# Substitutions in a minibinder against a helix-turn-helix DNA binding protein

The target was a helix-turn-helix DNA binding protein.

Target sequence: MTLQDDPVLTPEEAARLLRMAESTLKRWRRETRKEKTQIGPHWVVLSRSRVGYRRSAIDAYLSSREQRADG

Starting binder sequence: SLAVIAALEALQEKLDRTYSKVIKTLEKRLKSAEKQLKKLGKSDPKERKRIKAIIEKIYDAIDRNENASEFDTQLIQAAKAAQ

Predicted complex (target, then binder):
Amino acid sequence: MTLQDDPVLTPEEAARLLRMAESTLKRWRRETRKEKTQIGPHWVVLSRSRVGYRRSAIDAYLSSREQRADG
Amino acid sequence: SLAVIAALEALQEKLDRTYSKVIKTLEKRLKSAEKQLKKLGKSDPKERKRIKAIIEKIYDAIDRNENASEFDTQLIQAAKAAQ
């Protein structure tokens, strides 16, 4: 693992990478907290006022959503 | 690790109650604003836009309080682990 290959992205950067609205990521965080199960990519709490997303968390989310032909 | 851990657990419980109360209040305001928006329907585009802006501010406030709660919990847990 290297930090150069796994940057921490802002919610805006993560949303852009996922081609989603930042508000979608905010909604997924709220749903995750409410449902007590992970919805969307894992985030990290950077400060009292900031969260971020590691690039690897974005990639893991995308990998988990890949469709398989033979289930 | 004795009395300090008990104090940190009490602080955790107080913070949890405080954040829960604030978030519940914000959720009540959110429901009220959403009801107003539905009641307005497609009439009065200026008021509809104003209410939507209020709803977005409430979502932002909920998110900030949840982030702060998680950060404060991490600090308390780190302090407990250091005992």

All structures and binding effects described here are model predictions, not measurements, and experiments might show something different.

## Glu70 to Phe

Changing Glu70 to Phe, in the binder's second helix, sharply decreased predicted affinity. The glutamate had formed a salt bridge with the target's Arg33, hydrogen bonded to its Trp43 and rested against its Val45. Phenylalanine kept only the Val45 contact, and the binder's Asp63 and Asn67 also lost some packing. A new salt bridge from binder Glu56 to target Lys26 did not compensate. The ring probably could not replace the carboxylate's polar interactions, and the starting design remained the baseline.

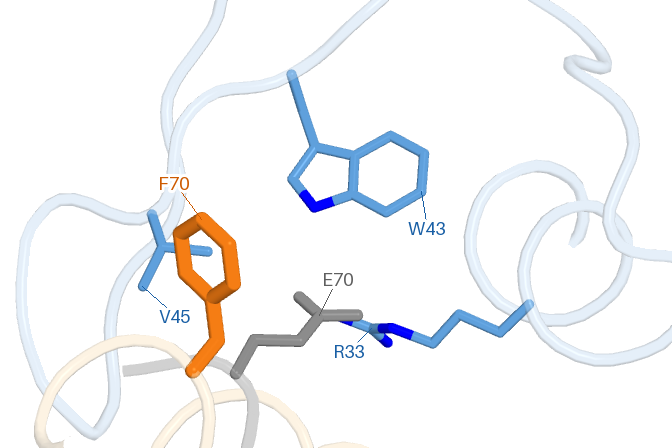
Glu70 to Phe beside the target's Arg33, Trp43 and Val45, with the old side chain in gray, the new one in orange and target residues in blue. The close-ups each come from a single predicted structure, whose polar contacts are dashed; the text goes by what most predictions agree on, which may be fewer bonds.

## Thr18 to Ser and Tyr59 to Gln

Together, Thr18 to Ser in the first helix and Tyr59 to Gln in the second left predicted affinity about the same. Neither residue at position 18 made steady contact with the target. Tyr59 had leaned on the target's Arg30, whereas glutamine only grazed its Lys26, suggesting that the tyrosine's packing was worth little. The pair was not kept.

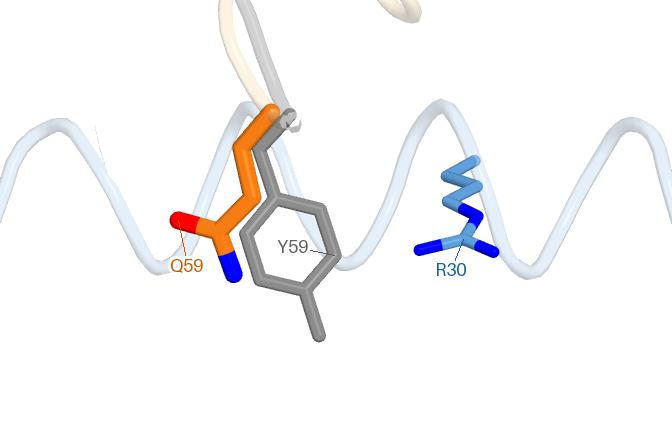
Tyr59 to Gln, shown with the target's Arg30.

## Arg64 to Glu and Phe71 to Gln

Predicted affinity fell steeply when Arg64 to Glu was combined with Phe71 to Gln, both in the second helix. Arg64 had only brushed the target's Arg48, but Phe71 had lain across its Val45, Ser47 and Arg48. The mutant could not be placed on the target with confidence. Losing the ring's broad surface is a plausible cause, although the two substitutions were not tested separately.

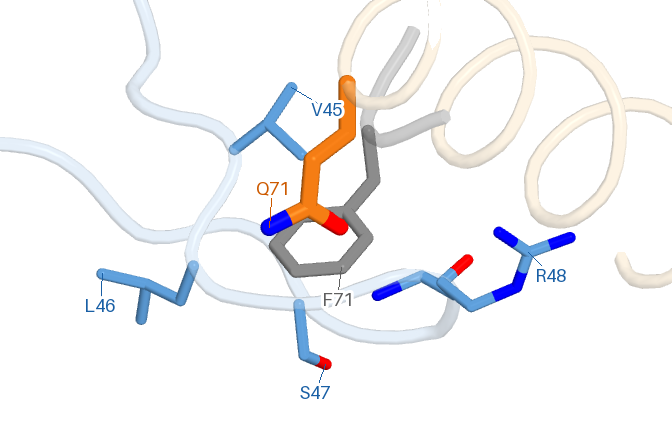
Phe71 to Gln, with target residues Val45, Leu46, Ser47 and Arg48.

## Gln74 to Ile

Gln74 to Ile, farther along the second helix, made no real difference to predicted affinity. Isoleucine turned a glancing contact with the target's Val45 into proper packing. Although these two nonpolar side chains suit each other chemically, the contact brought no evident benefit, and Gln74 stayed.

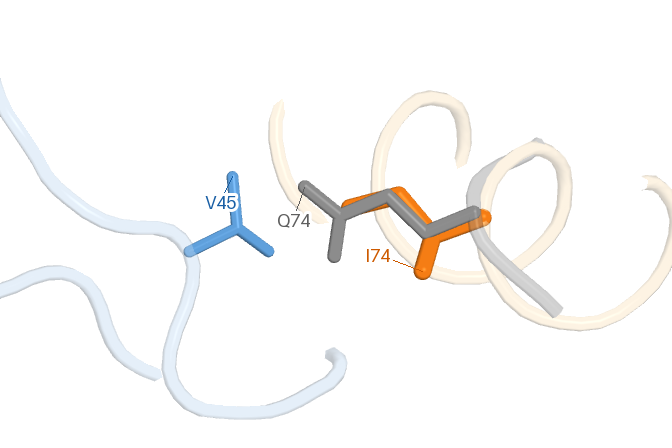
Gln74 to Ile next to the target's Val45.

## Asp63 to Ser

Replacing Asp63 with Ser in the second helix decreased predicted affinity. The aspartate had packed against the target's Lys26 and formed salt bridges with its Arg29 and Arg33. Serine, short and neutral, hardly reached Lys26 and made neither bridge. The binder's Asn67 also left target Arg33 and Val51 for hydrogen bonds to the backbone of Ser47 and Arg48. This basic stretch of target helix seemed to need an acidic partner.

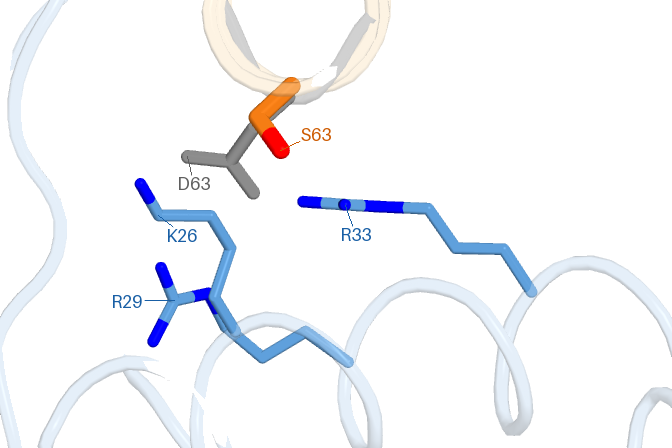
Asp63 to Ser among the target's Lys26, Arg29 and Arg33.

## Asn67 to Asp

The second-helix substitution Asn67 to Asp caused a large decrease in predicted affinity. Asparagine had hydrogen bonded to the target's Arg33 and packed against its Val51, while the mutant had no reliable binding pose. An acid might look attractive near arginine, but aspartate cannot donate hydrogen bonds as an amide does, and a charge beside valine may be costly to shield from water. Without a trustworthy structure, that explanation remains tentative.

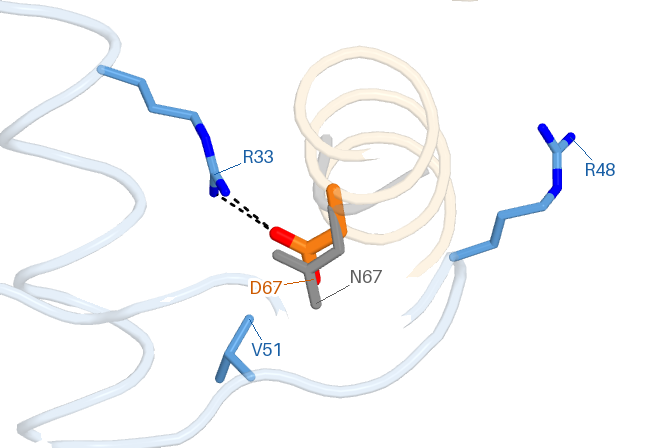
Asn67 to Asp, with the target's Arg33, Arg48 and Val51.

## Phe71 to Trp

With Phe71 changed to Trp, predicted affinity held roughly steady. The larger ring preserved the packing on the target's Val45, Ser47 and Arg48 and extended it to Leu46. This strand and loop apparently had room for a bigger aromatic without rewarding it, so the baseline kept phenylalanine.

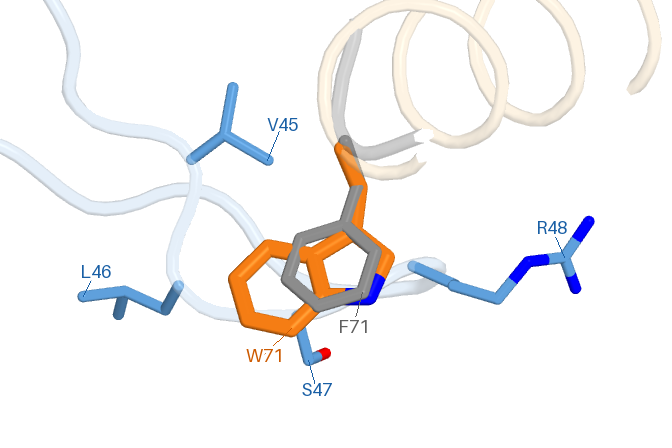
Phe71 to Trp against the target's Val45, Leu46, Ser47 and Arg48.

## Asn67 to Asp and Phe71 to Ile

Pairing Asn67 to Asp with Phe71 to Ile decreased predicted affinity, and the binder adopted a different pose. Instead of meeting the target's Arg33 and Val51, residue 67 formed a salt bridge with its Lys26 and sat close to the like charge of its Glu22. Ile71 made no lasting contact, leaving behind the surface that phenylalanine had covered. The drop was smaller than with Asp67 alone, but the changed pose says little about how isoleucine would fit the original site.

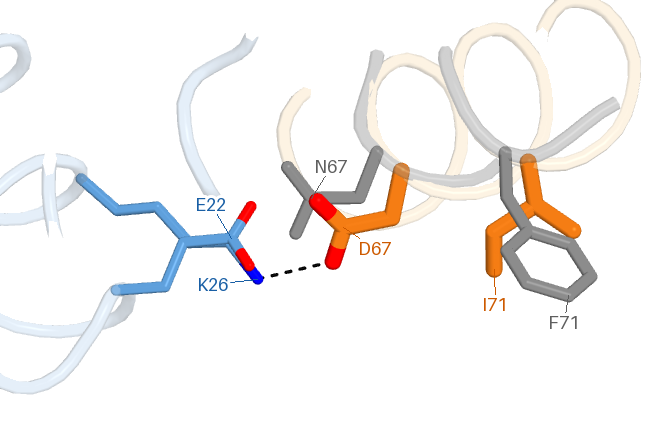
Asn67 to Asp and Phe71 to Ile, with the old binder laid onto the new pose near the target's Glu22 and Lys26.

## Tyr59 to Leu

Tyr59 to Leu increased predicted affinity. Like tyrosine, leucine packed against the target's Arg30. Elsewhere, binder Glu56 gained a salt bridge with target Lys26, and binder Phe71 reached target Leu46. Arginine has a hydrocarbon stem beneath its charged tip, and a smaller aliphatic residue may have fitted against it more comfortably, letting the helix settle. This mutant became the baseline.

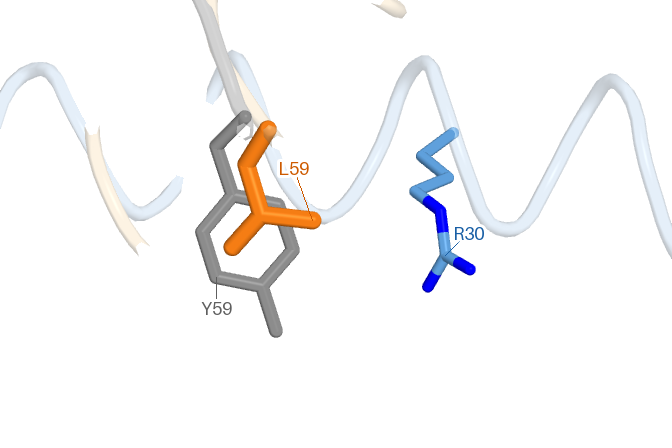
Tyr59 to Leu beside the target's Arg30.

## Val4 to Thr

Near the start of the first helix, Val4 to Thr left predicted affinity essentially unchanged. Neither side chain had any steady contact with the target, which probably explains why the added hydroxyl mattered so little. Valine was retained.

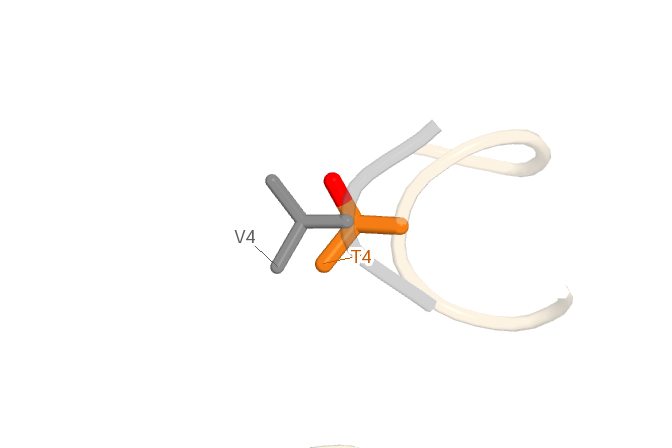
Val4 to Thr, with no target residue close enough to be drawn.

## Tyr19 to Gln and Glu66 to Phe

Predicted affinity rose with Tyr19 to Gln in the first helix and Glu66 to Phe in the second. Gln19 gave up the tyrosine's hydrogen bond to the target's Arg48 and made no stable contact in its place. Phe66 packed on target Arg33, as glutamate had, and binder Ile62 began packing on target Arg30. Glu66 had formed no salt bridge, so an uncharged residue may have suited that spot better, but neither substitution can be credited alone. Both went into the new baseline.

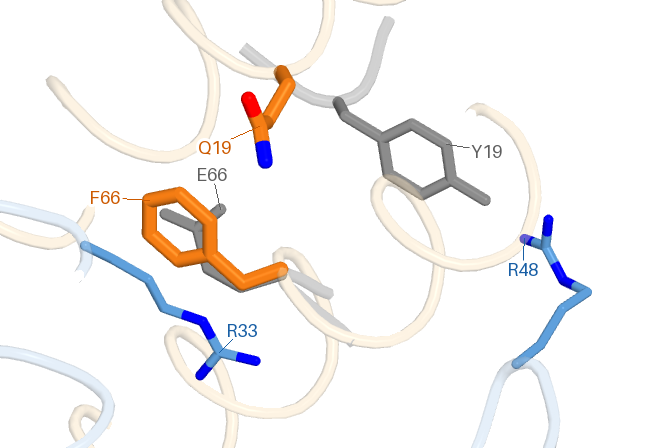
Glu66 to Phe and Tyr19 to Gln, with the target's Arg33 and Arg48.

## Leu59 to Asp

Substituting Asp for Leu59 lowered predicted affinity. In the current baseline, leucine rested on the target's Arg27. Aspartate instead packed on target Lys26 and formed salt bridges with Lys26 and Arg30, while binder Glu27 lost its own bridge to Arg30. The new charge may partly have displaced an existing interaction, at the price of leucine's nonpolar packing.

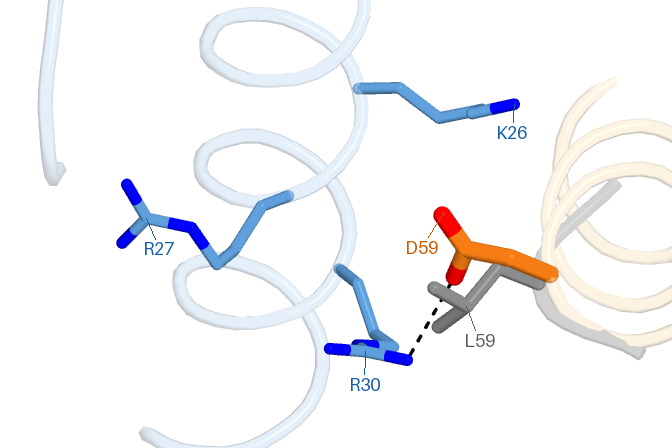
Leu59 to Asp near the target's Lys26, Arg27 and Arg30.

## Leu59 to Tyr

Changing Leu59 to Tyr, the original residue, also decreased predicted affinity. The ring packed on the target's Arg30 rather than its Arg27, and Arg30 lost both its salt bridge with binder Glu27 and its packing with binder Ile62. This agreed with the earlier comparison and suggested that the bulky ring got in its neighbors' way.

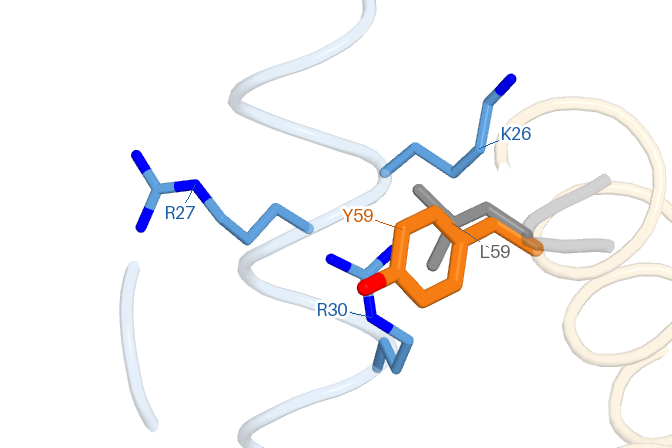
Leu59 to Tyr, shown with the target's Lys26, Arg27 and Arg30.

## Leu59 to Met

Leu59 to Met had little effect on predicted affinity. Methionine also shifted from target Arg27 to Arg30 and cost binder Ile62 its contact there, but the salt bridge from binder Glu27 survived. A flexible aliphatic chain seemed an adequate stand-in for leucine, which stayed in the baseline.

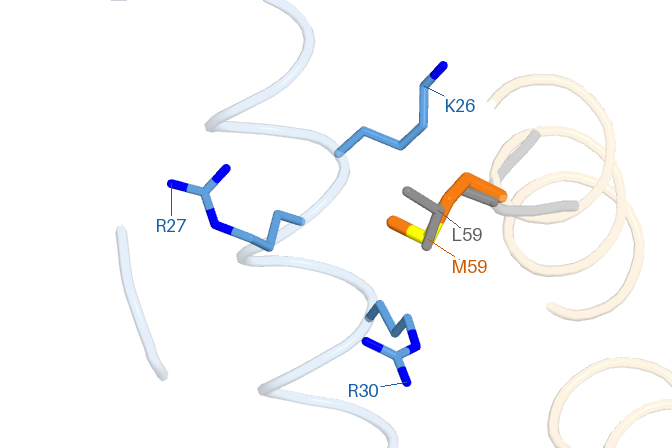
Leu59 to Met alongside the target's Lys26, Arg27 and Arg30.

## Phe71 to Tyr

Predicted affinity was similar after changing Phe71 to Tyr. Both rings covered the target's Val45, Leu46, Ser47 and Arg48, and the hydroxyl added no hydrogen bond to the target. As with tryptophan, the flat aromatic face appeared to be what counted. Phe71 remained.

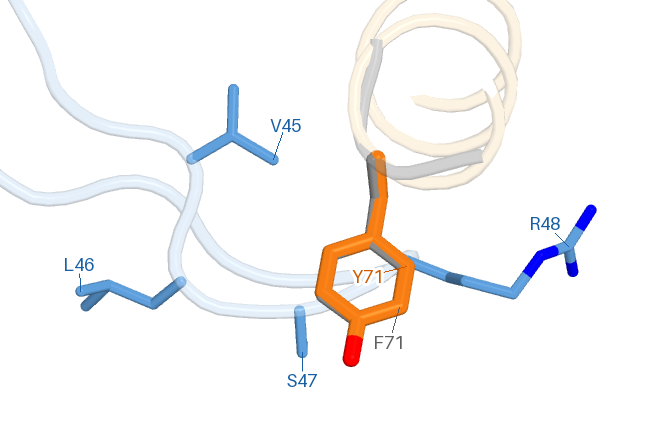
Phe71 to Tyr over the target's Val45, Leu46, Ser47 and Arg48.

## Ile55 to Tyr

In the second helix, Ile55 to Tyr scarcely moved predicted affinity. Either residue only skimmed the target's Arg27. Target Lys26 gained packing from binder Leu59 but lost its salt bridge with binder Glu56, changes that may have offset each other. The substitution was not carried forward.

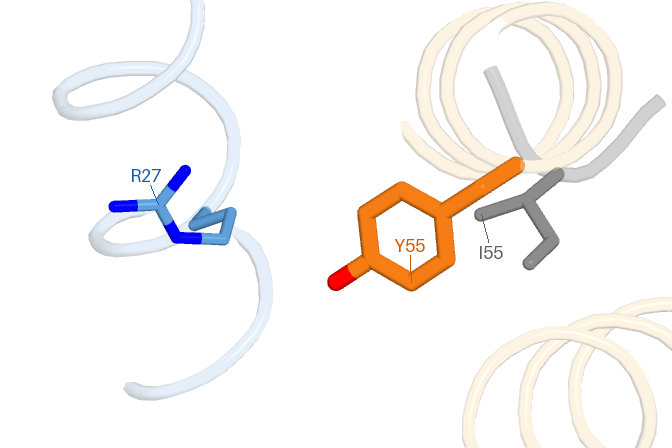
Ile55 to Tyr near the target's Arg27.

## Glu56 to Trp and Glu70 to Val

A large decrease in predicted affinity followed Glu56 to Trp and Glu70 to Val, both in the second helix. Trp56 traded salt bridges with the target's Lys26 and Arg27 for packing on its Glu22, Ser23 and Lys26. Val70 packed on target Val45 but could not bridge to Arg33. Binder Glu27, Glu34 and Leu59 gained contacts, while Ile62, Asp63 and Asn67 lost some. Removing acids from such a basic interface probably drove the decline, echoing Glu70 to Phe, though each substitution's share is unknown.

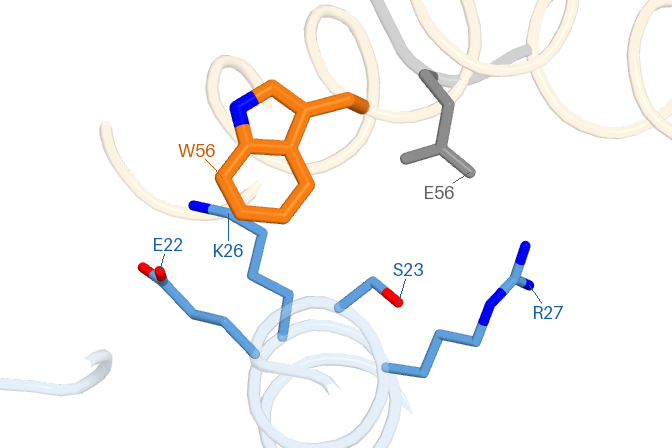
Glu56 to Trp, with the target's Glu22, Ser23, Lys26 and Arg27.

## Phe66 to Gln

The Phe66 to Gln mutant had about the same predicted affinity as the baseline. Glutamine still packed on the target's Arg33, and binder Glu70 recovered a hydrogen bond to target Trp43. Position 66 therefore did not seem to require a ring, but with no clear gain, phenylalanine stayed.

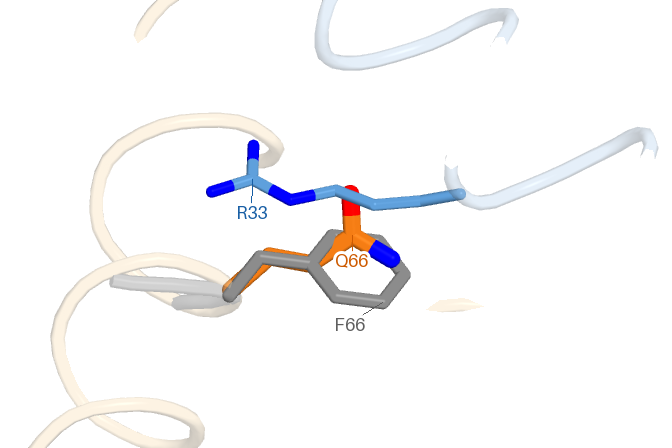
Phe66 to Gln beside the target's Arg33.

## Phe66 to Met

Phe66 to Met increased predicted affinity and was kept. Methionine again packed on the target's Arg33. Binder Asn67 exchanged its hydrogen bond with Arg33 for bonds to the backbone of target Ser47 and Arg48, and binder Phe71 lost touch with target Leu46. Methionine, more pliable than phenylalanine and less polar than glutamine, may have followed the arginine's stem better. The same backbone bonds had appeared with Asp63 to Ser, so they alone do not explain the gain.

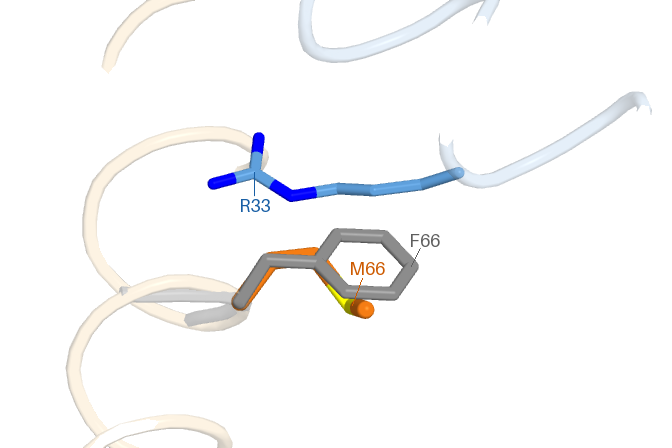
Phe66 to Met against the target's Arg33.

## The final design and what the target wants

The Met66 mutant was the best design overall. It differed from the start by Tyr19 to Gln, Tyr59 to Leu and Glu66 to Met, and had much higher predicted affinity and a confidently modelled interface.

Final binder sequence: SLAVIAALEALQEKLDRTQSKVIKTLEKRLKSAEKQLKKLGKSDPKERKRIKAIIEKILDAIDRNMNASEFDTQLIQAAKAAQ

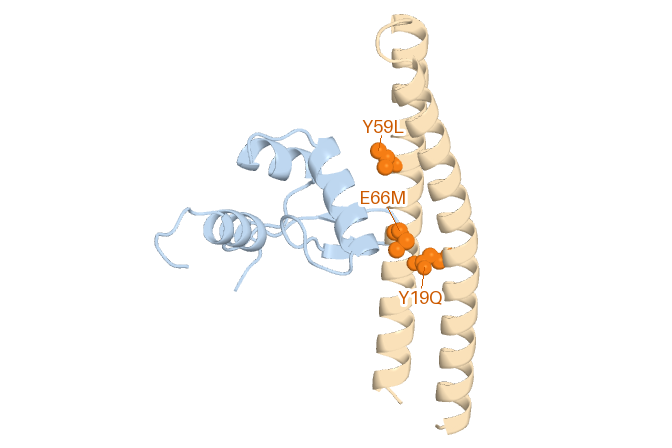
The final complex, with the target in pale blue, the binder in pale orange and the side chains that differ from the start as orange spheres.

The predictions favored acidic binder residues facing the target's lysines and arginines. Asp63 bridged to target Arg29 and Arg33, and Glu70 to Arg33, and replacing either one alone decreased predicted affinity. Binder Glu27 paired with target Arg30 and Lys34, Glu56 with Lys26 and Arg27, and Asp72 with Arg48, although none of these was tested individually.

Among those charges, the predictions favored aliphatic side chains: Leu or Met at binder position 59, by target Arg27 and Arg30, and Met at 66, against target Arg33. At the target's strand and loop, the preferred arrangement had a neutral Asn at binder position 67, a backbone hydrogen bond from binder Ala68 to target Arg48, and an aromatic ring at 71, where Phe, Tyr and Trp performed similarly.

The predictions argued against removing the acids at 63 and 70, returning Tyr to 59, or putting Asp at 59 or 67. Even on this positively charged surface, an added acid could lower predicted affinity, and extra packing at binder positions 71 and 74 brought no clear gain.